Fitting a nanobody to bacterial thioredoxin

This site on bacterial thioredoxin mixes two kinds of chemistry. A helix exposes phenylalanine, alanine and leucine, and acidic residues and glutamines flank them. A binder has to cover the nonpolar patch while offering partners to the polar groups it takes out of water. All structures here are predictions, and effects on binding are computed from the modelled interfaces rather than measured.

Target sequence: MATTNLTKENFGSTIEGTDVVLVDFWASWCGPCRRFGPIFEEASGRHDGVVFGKVDTEAEQDLAFALDIQSIPTIMAFRAGVLVFRHSGLLNGAQVDDLVKQVKELDPEKLKEKVREGSAD

Starting nanobody: QVQLQESGGGLVQAGGSLRLSCAASGYSVSDLSVGWYRQAPGKEREFVAAIFFNGGTSYADSVKGRFTISRDNAKNTVYLQMNSLKPEDTAVYYCAAKDSENRSMTLYWGQGTQVTVSS

A model of the two together, with the target as the first chain:
């Protein structure tokens, strides 16, 4: 399975259009990012139906600033378009697998209800 | 609401320097991530530099080594020191702020200040 490059042009549509998205924010100068990249790529082959996106923060500085990416690597997870996980630092393969499992267990209807309540109130 | 006001723009010869200021009001700059963008005539607005809430900085490749972003919490102001200016740096410069607590991608924008670098 392969990862998908995300840019300011496709980030929003990818998040909105996919049930589960994990995102790896990285840069080539970042040693820990270089160690995490293969782990993230291998995990993408174990989880069909999940988009594993990568954002090169040097190429996408506008997107990184808008998302307030203050350190790398940063890993985000989205469930039904809702940000449900954000972590700065490395994860190992088992931790990535567990994250996917936990994200899939979240009820998308309850997440959407919480967003509507926050917006409507 | 955070309000941002840029200043320090002007006309300068190539090789010269300018310092832009982004004064914040309505919010403490220590609670904001602040970025600089620029827009040349007929071009899309592009990222220049940012200083994040945690003090980290980021620079576009085209300005690395020439521009320095900094923050003065006492003056509630973010600065962009621009050295070794080139004609291609000519643009309207905007500051933008992101509240680190806000999950929205919405930025607060200043009015802009013109920088013109003559050859």
């Amino acid at each position: 399975m392969a990862t998908t490059n995300l840019t300011k042009e496709n980030f929003g549509s990818t998040i909105e259009g996919t049930d589960v998205v994990l995102v790896d924010f990285w840069a080539s100068w970042c040693g820990p990012c270089r160690r995490f990249g293969p782990i993230f790529e291998e995990a993408s082959g174990r989880h069909d139906g999940v988009v594993f996106g990568k954002v090169d923060t040097e190429a996408e500085q506008d997107l990184a600033f808008a998302l307030d990416i203050q350190s790398i690597p940063t890993i985000m997870a989205f469930r039904a378009g809702v940000l449900v996980f954000r972590h700065s630092g490395l994860l190992n393969g088992a931790q990535v697998d567990d994250l996917v499992k936990q994200v899939k267990e979240l009820d998308p209807e309850k997440l959407k209800e919480k967003v509507r309540e926050g917006s409507a109130d | 609401q955070v309000q941002l006001q840029e200043s320090g723009g002007g006309l300068v010869q190539a090789g010269g320097s300018l310092r832009l200021s982004c004064a914040a009001s309505g919010y403490s700059v220590s609670d904001l991530s602040v970025g600089w963008y620029r827009q040349a005539p007929g071009k899309e607005r592009e990222f220049v530099a940012a200083i994040f809430f945690n003090g980290g900085t980021s620079y576009a490749d085209s300005v690395k080594g020439r521009f320095t972003i900094s923050r003065d919490n006492a003056k509630n102001t973010v600065y962009l020191q621009m050295n070794s200016l080139k004609p291609e740096d000519t643009a309207v410069y905007y500051c933008a702020a992101k509240d680190s607590e806000n999950r929205s991608m919405t930025l607060y924008w200043g009015q802009g200040t013109q920088v013109t670098v003559s050859s």

Numbering runs sequentially along each chain, without an antibody scheme. At the start, the nanobody's Y37, F47, A50, F52 and L107 surround target F65. Hydrogen bonds reach target Q61, D62, D68 and Q70, and binder K64 forms a salt bridge with target E58. Each round makes replacements in the working design, the best nanobody so far, and is judged against it.

Round 1 combines N54->R in CDR2 with K98->R in CDR3. N54 hydrogen-bonds to target Q70, while K98 only grazes target F65, A66 and D68. The pair is predicted to weaken binding and is dropped. No reliable pose emerges, so loss of the Q70 bond is only a possible cause.

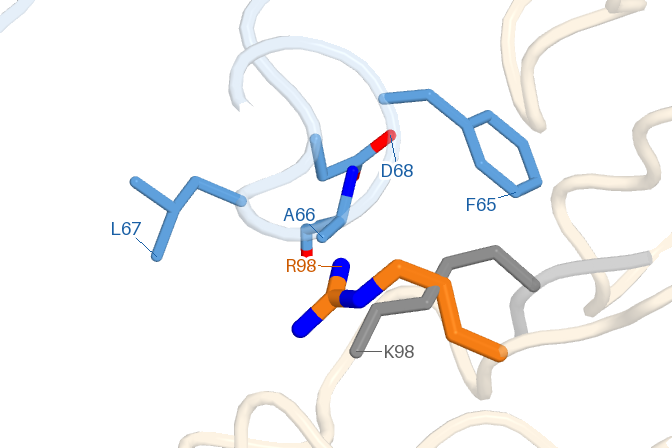
K98->R beside target F65, A66, L67 and D68, with the old side chain gray, the new one orange and target residues blue. Each close-up shows one of several predicted models, with close polar atoms joined by dashes; the text counts only contacts that most of the models share.

Round 2 tries S33->Y in CDR1, where serine hydrogen-bonds to target D68. Predicted binding weakens sharply, and serine stays. The variant's placement is uncertain, but a hydroxyl on a large ring probably overshoots a partner that serine reaches at short range.

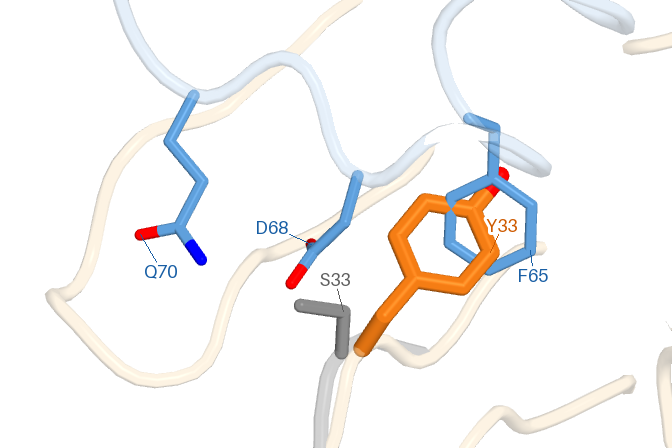
S33->Y overlaid on the earlier pose, with target F65, D68 and Q70.

Round 3 makes K98->W, replacing the lysine that skirts target F65, A66 and D68. This is predicted to weaken binding greatly and is discarded. There is no dependable pose, though a rigid indole may suit the space near acidic D68 less well than a slender, positive chain.

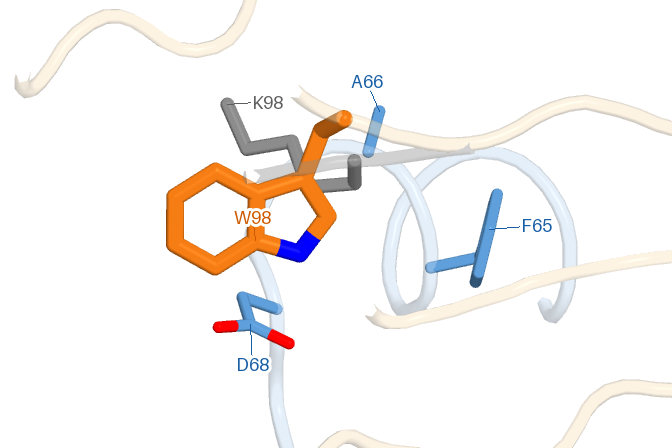
K98->W overlaid on the earlier pose, with target F65, A66 and D68.

Round 4 pairs S33->T, at the bond to target D68, with A50->T in CDR2, where alanine rests against target F65. Modelled binding is much weaker, so neither is kept. The complex is unresolved, and threonine's branching could crowd either position.

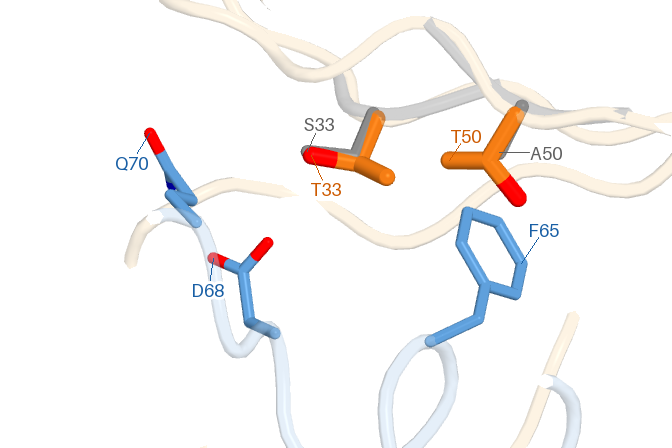
S33->T and A50->T on the earlier pose, near target F65, D68 and Q70.

Round 5 brings V34->T in CDR1 and A96->G in CDR3, both at residues that hardly reach target F65. A large weakening of binding is predicted, and both are set aside. The sparse original contacts do not explain this, and the variant has no trustworthy pose. Added polarity or flexibility might unsettle the nanobody itself.

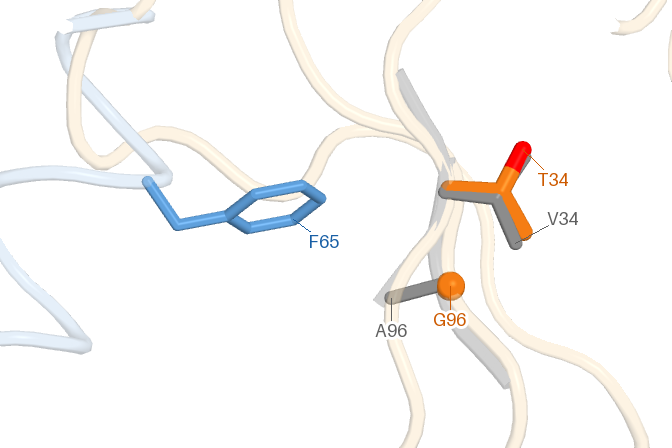
V34->T and A96->G on the earlier pose, near target F65.

Round 6 joins S33->K to F52->N. The serine bonds to target D68, and the CDR2 phenylalanine lies against target F65, I69 and Q70. Binding is expected to weaken severely, leaving the working design unchanged. Without a credible pose, either lysine's length or the missing aromatic surface could be responsible.

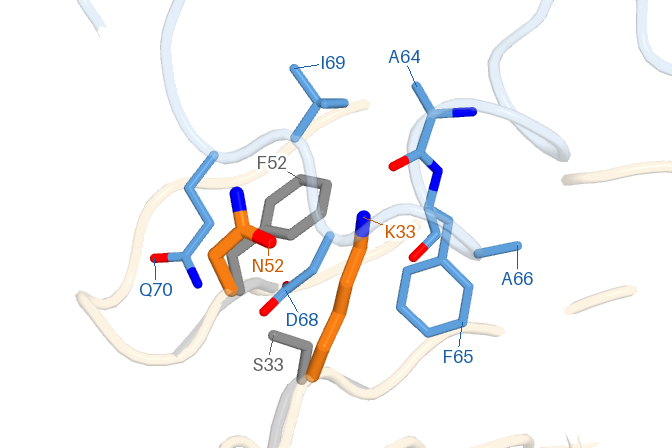
S33->K and F52->N on the earlier pose, with target F65, D68, I69 and Q70.

Round 7 tests A50->W and Y59->H in CDR2. A50 touches target F65, and Y59 bonds through its backbone to target Q61. Together they weaken predicted binding and are dropped. The new arrangement is uncertain. Histidine retains the backbone groups, so crowding by tryptophan is plausible, though untested alone.

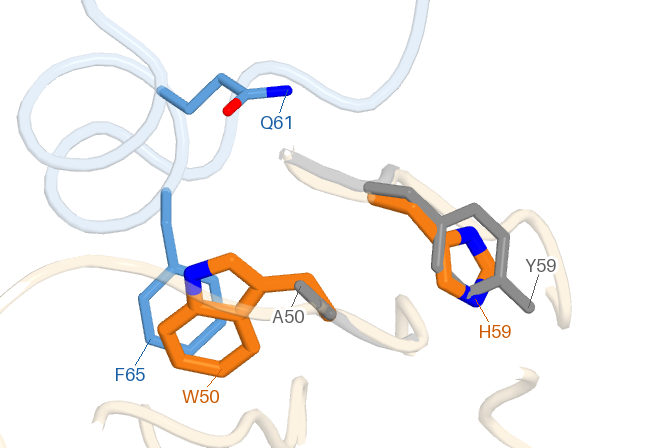
A50->W and Y59->H on the earlier pose, with target Q61 and F65.

Round 8 combines V34->F with L107->I in CDR3. V34 is at the fringe of target F65, while L107 presses against it. The pair is predicted to strengthen binding, and both enter the working design. F34 remains peripheral, I107 meets target A66, binder A96 closes on F65, and binder N54 gains a bond to the backbone of target Q70. The interface may have settled differently, but neither replacement can be credited alone.

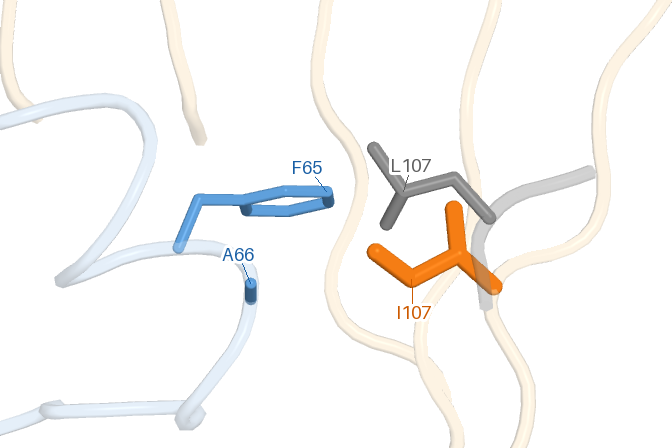
L107->I beside target F65 and A66.

Round 9 makes F53->S in CDR2, where the ring now only brushes target Q70. Computed binding strengthens, and S53 is carried forward. The serine hydrogen-bonds to Q70, while binder K98 gains contact with target A66 and binder F47 loses contact with target D62. A small hydroxyl probably suits the glutamine's amide better than a bulky nonpolar ring does.

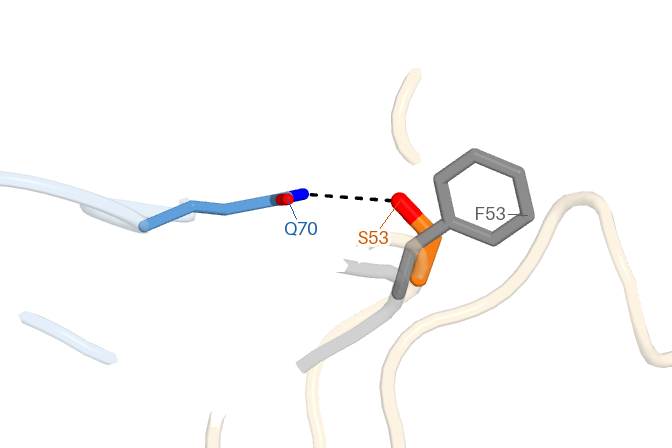
F53->S beside target Q70.

Round 10 tries M105->F in CDR3, where methionine lies on target L67. Predicted binding is essentially unchanged, so methionine stays. Phenylalanine makes the same contact, suggesting that either hydrophobic side chain can cover this leucine.

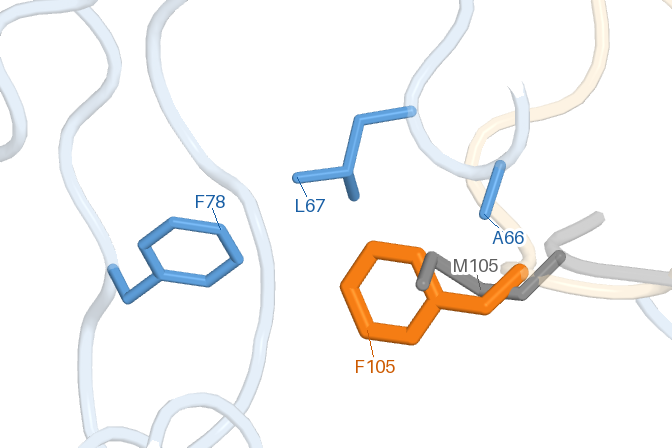
M105->F with target A66, L67 and F78.

Round 11 couples G35->W in CDR1 with K98->R. G35 scarcely meets target F65, whereas K98 now rests against target F65, A66 and D68. The prediction is for far weaker binding, and neither is retained. No clear pose results. Tryptophan may not fit where glycine sat, but arginine, also present in round 1, could contribute.

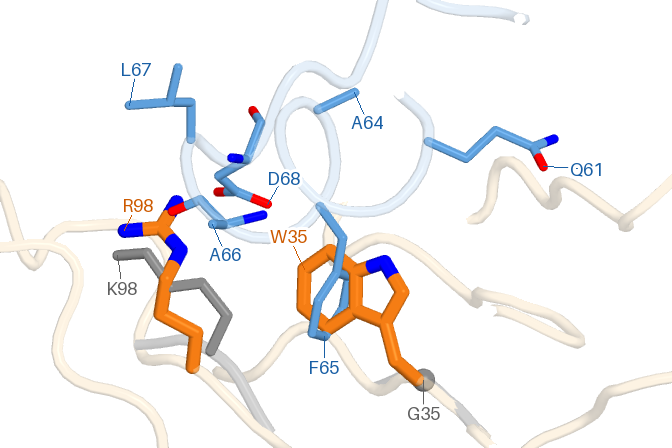
G35->W and K98->R on the earlier pose, with target residues including F65, A66 and D68.

Round 12 applies S33->D to the hydrogen-bond partner of target D68. It is predicted to weaken binding substantially and is rejected. The geometry is uncertain, but aspartate would remove a hydrogen-bond donor and bring like charges together. Taken with round 2, this suggests that the position needs to be both small and uncharged.

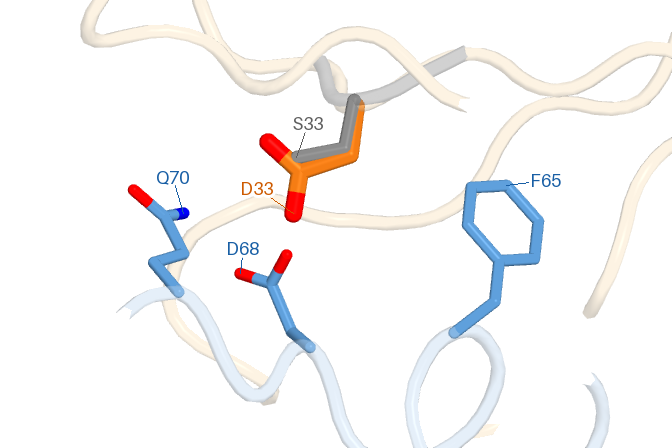
S33->D overlaid on the earlier pose, with target F65, D68 and Q70.

Round 13 tests S33->R with S100->F in CDR3. S33 bonds to target D68, which S100 only skims. Modelled binding weakens steeply, so both serines remain. The variant cannot be placed reliably. An opposite charge may not compensate for arginine's size, although the added ring could also interfere.

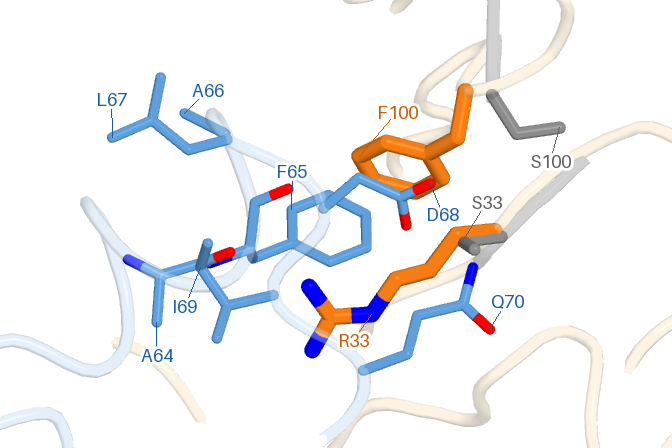
S33->R and S100->F on the earlier pose, with target A64 through Q70.

Round 14 combines S33->D and N54->V, at residues that bond to target D68 and Q70 respectively. Much weaker binding is predicted, and the pair is dropped. The pose is again doubtful. Valine cannot make asparagine's side-chain bond, but S33->D was already very costly alone, so valine's share is unknown.

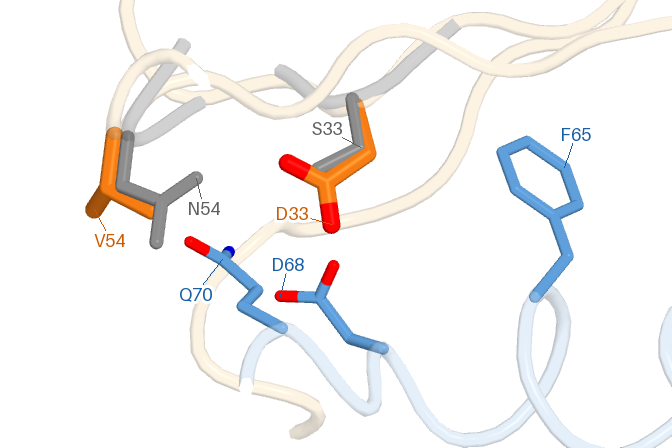
S33->D and N54->V on the earlier pose, near target F65, D68 and Q70.

Round 15 makes I107->Y, where isoleucine now contacts target F65 and A66. This weakens computed binding, and isoleucine stays. Tyrosine touches the same residues, while binder A96 loses target F65 and binder F47 regains target D62. The larger ring may shift the neighbouring packing.

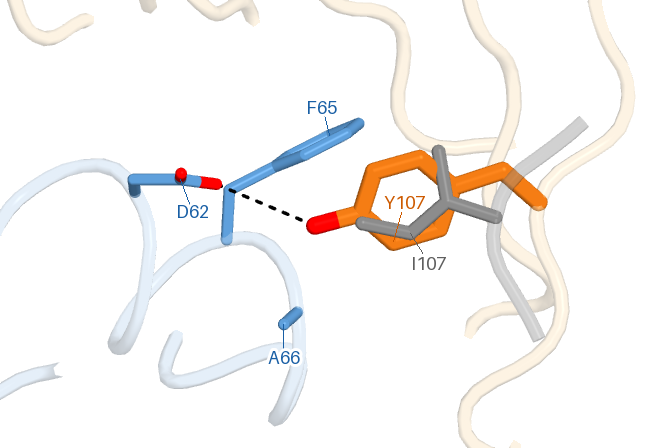
I107->Y with target D62, F65 and A66.

Round 16 applies F34->V and I107->L, restoring the starting residues. F34 has only glancing contact with target F65, and I107 sits against F65 and A66. The pair is predicted to strengthen binding and is kept. V34 stays peripheral, L107 rests on F65, and binder F47 gains contact with target D62 and F65. Binder A96 and K98 no longer pack against F65, nor K98 against A66. Since the opposite exchange was favored in round 8, the preference may depend on S53, which arrived in between, though the contacts do not show how.

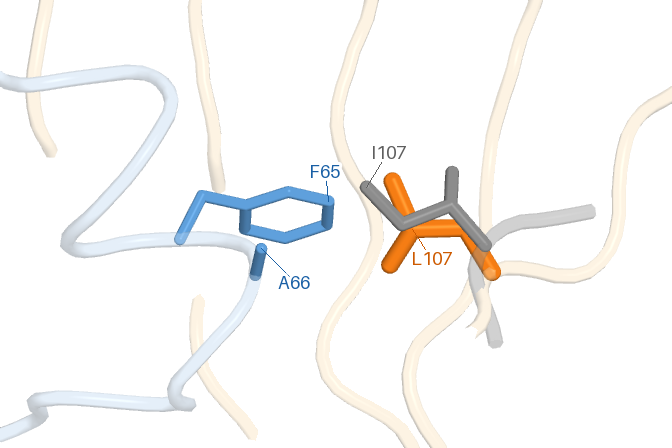
I107->L beside target F65 and A66.

The design from round 16 ranks best overall. It differs from the start only by F53->S, yet is predicted to bind far more strongly, with a confidently modelled interface.

Final nanobody: QVQLQESGGGLVQAGGSLRLSCAASGYSVSDLSVGWYRQAPGKEREFVAAIFSNGGTSYADSVKGRFTISRDNAKNTVYLQMNSLKPEDTAVYYCAAKDSENRSMTLYWGQGTQVTVSS

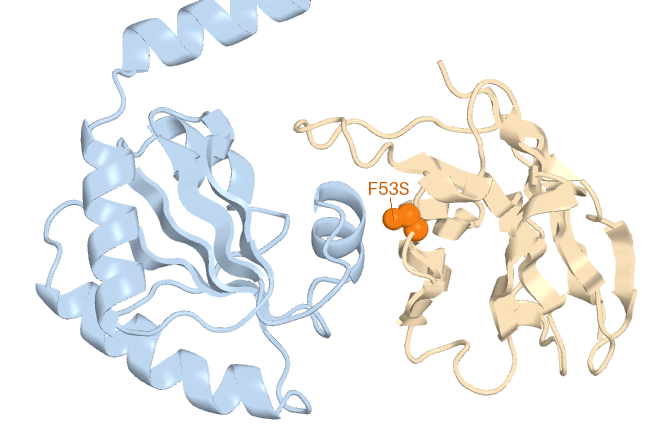
The whole final complex, with the target pale blue, the binder pale orange and the side chain changed by F53->S as orange spheres.

The predictions favor a binder that encloses target F65 with aromatic Y37, F47 and F52, a small A50 and an aliphatic residue at 107, with leucine preferred alongside V34 and S53. Target L67 takes a hydrophobic partner at binder position 105, where methionine and phenylalanine fare alike.

Around that patch, they favor compact polar side chains: binder S33 for target D68, and S33, S53 and N54 for target Q70. Binder Y37 bonds to target D62, the backbone of Y59 to target Q61, and K64 pairs with target E58. Binder K98 and R103 reach the target backbone at A66 and L83 respectively. Several of these, including Y37, F47, K64 and R103, were never varied, so their roles rest on modelled contacts alone.

On the binder, the predictions disfavor a large ring or negative charge at 33, phenylalanine at 53, tryptophan at 98 and tyrosine at 107. Enlarging G35 or A50, or giving up F52 or N54, also looks unfavorable, although that evidence comes only from paired replacements.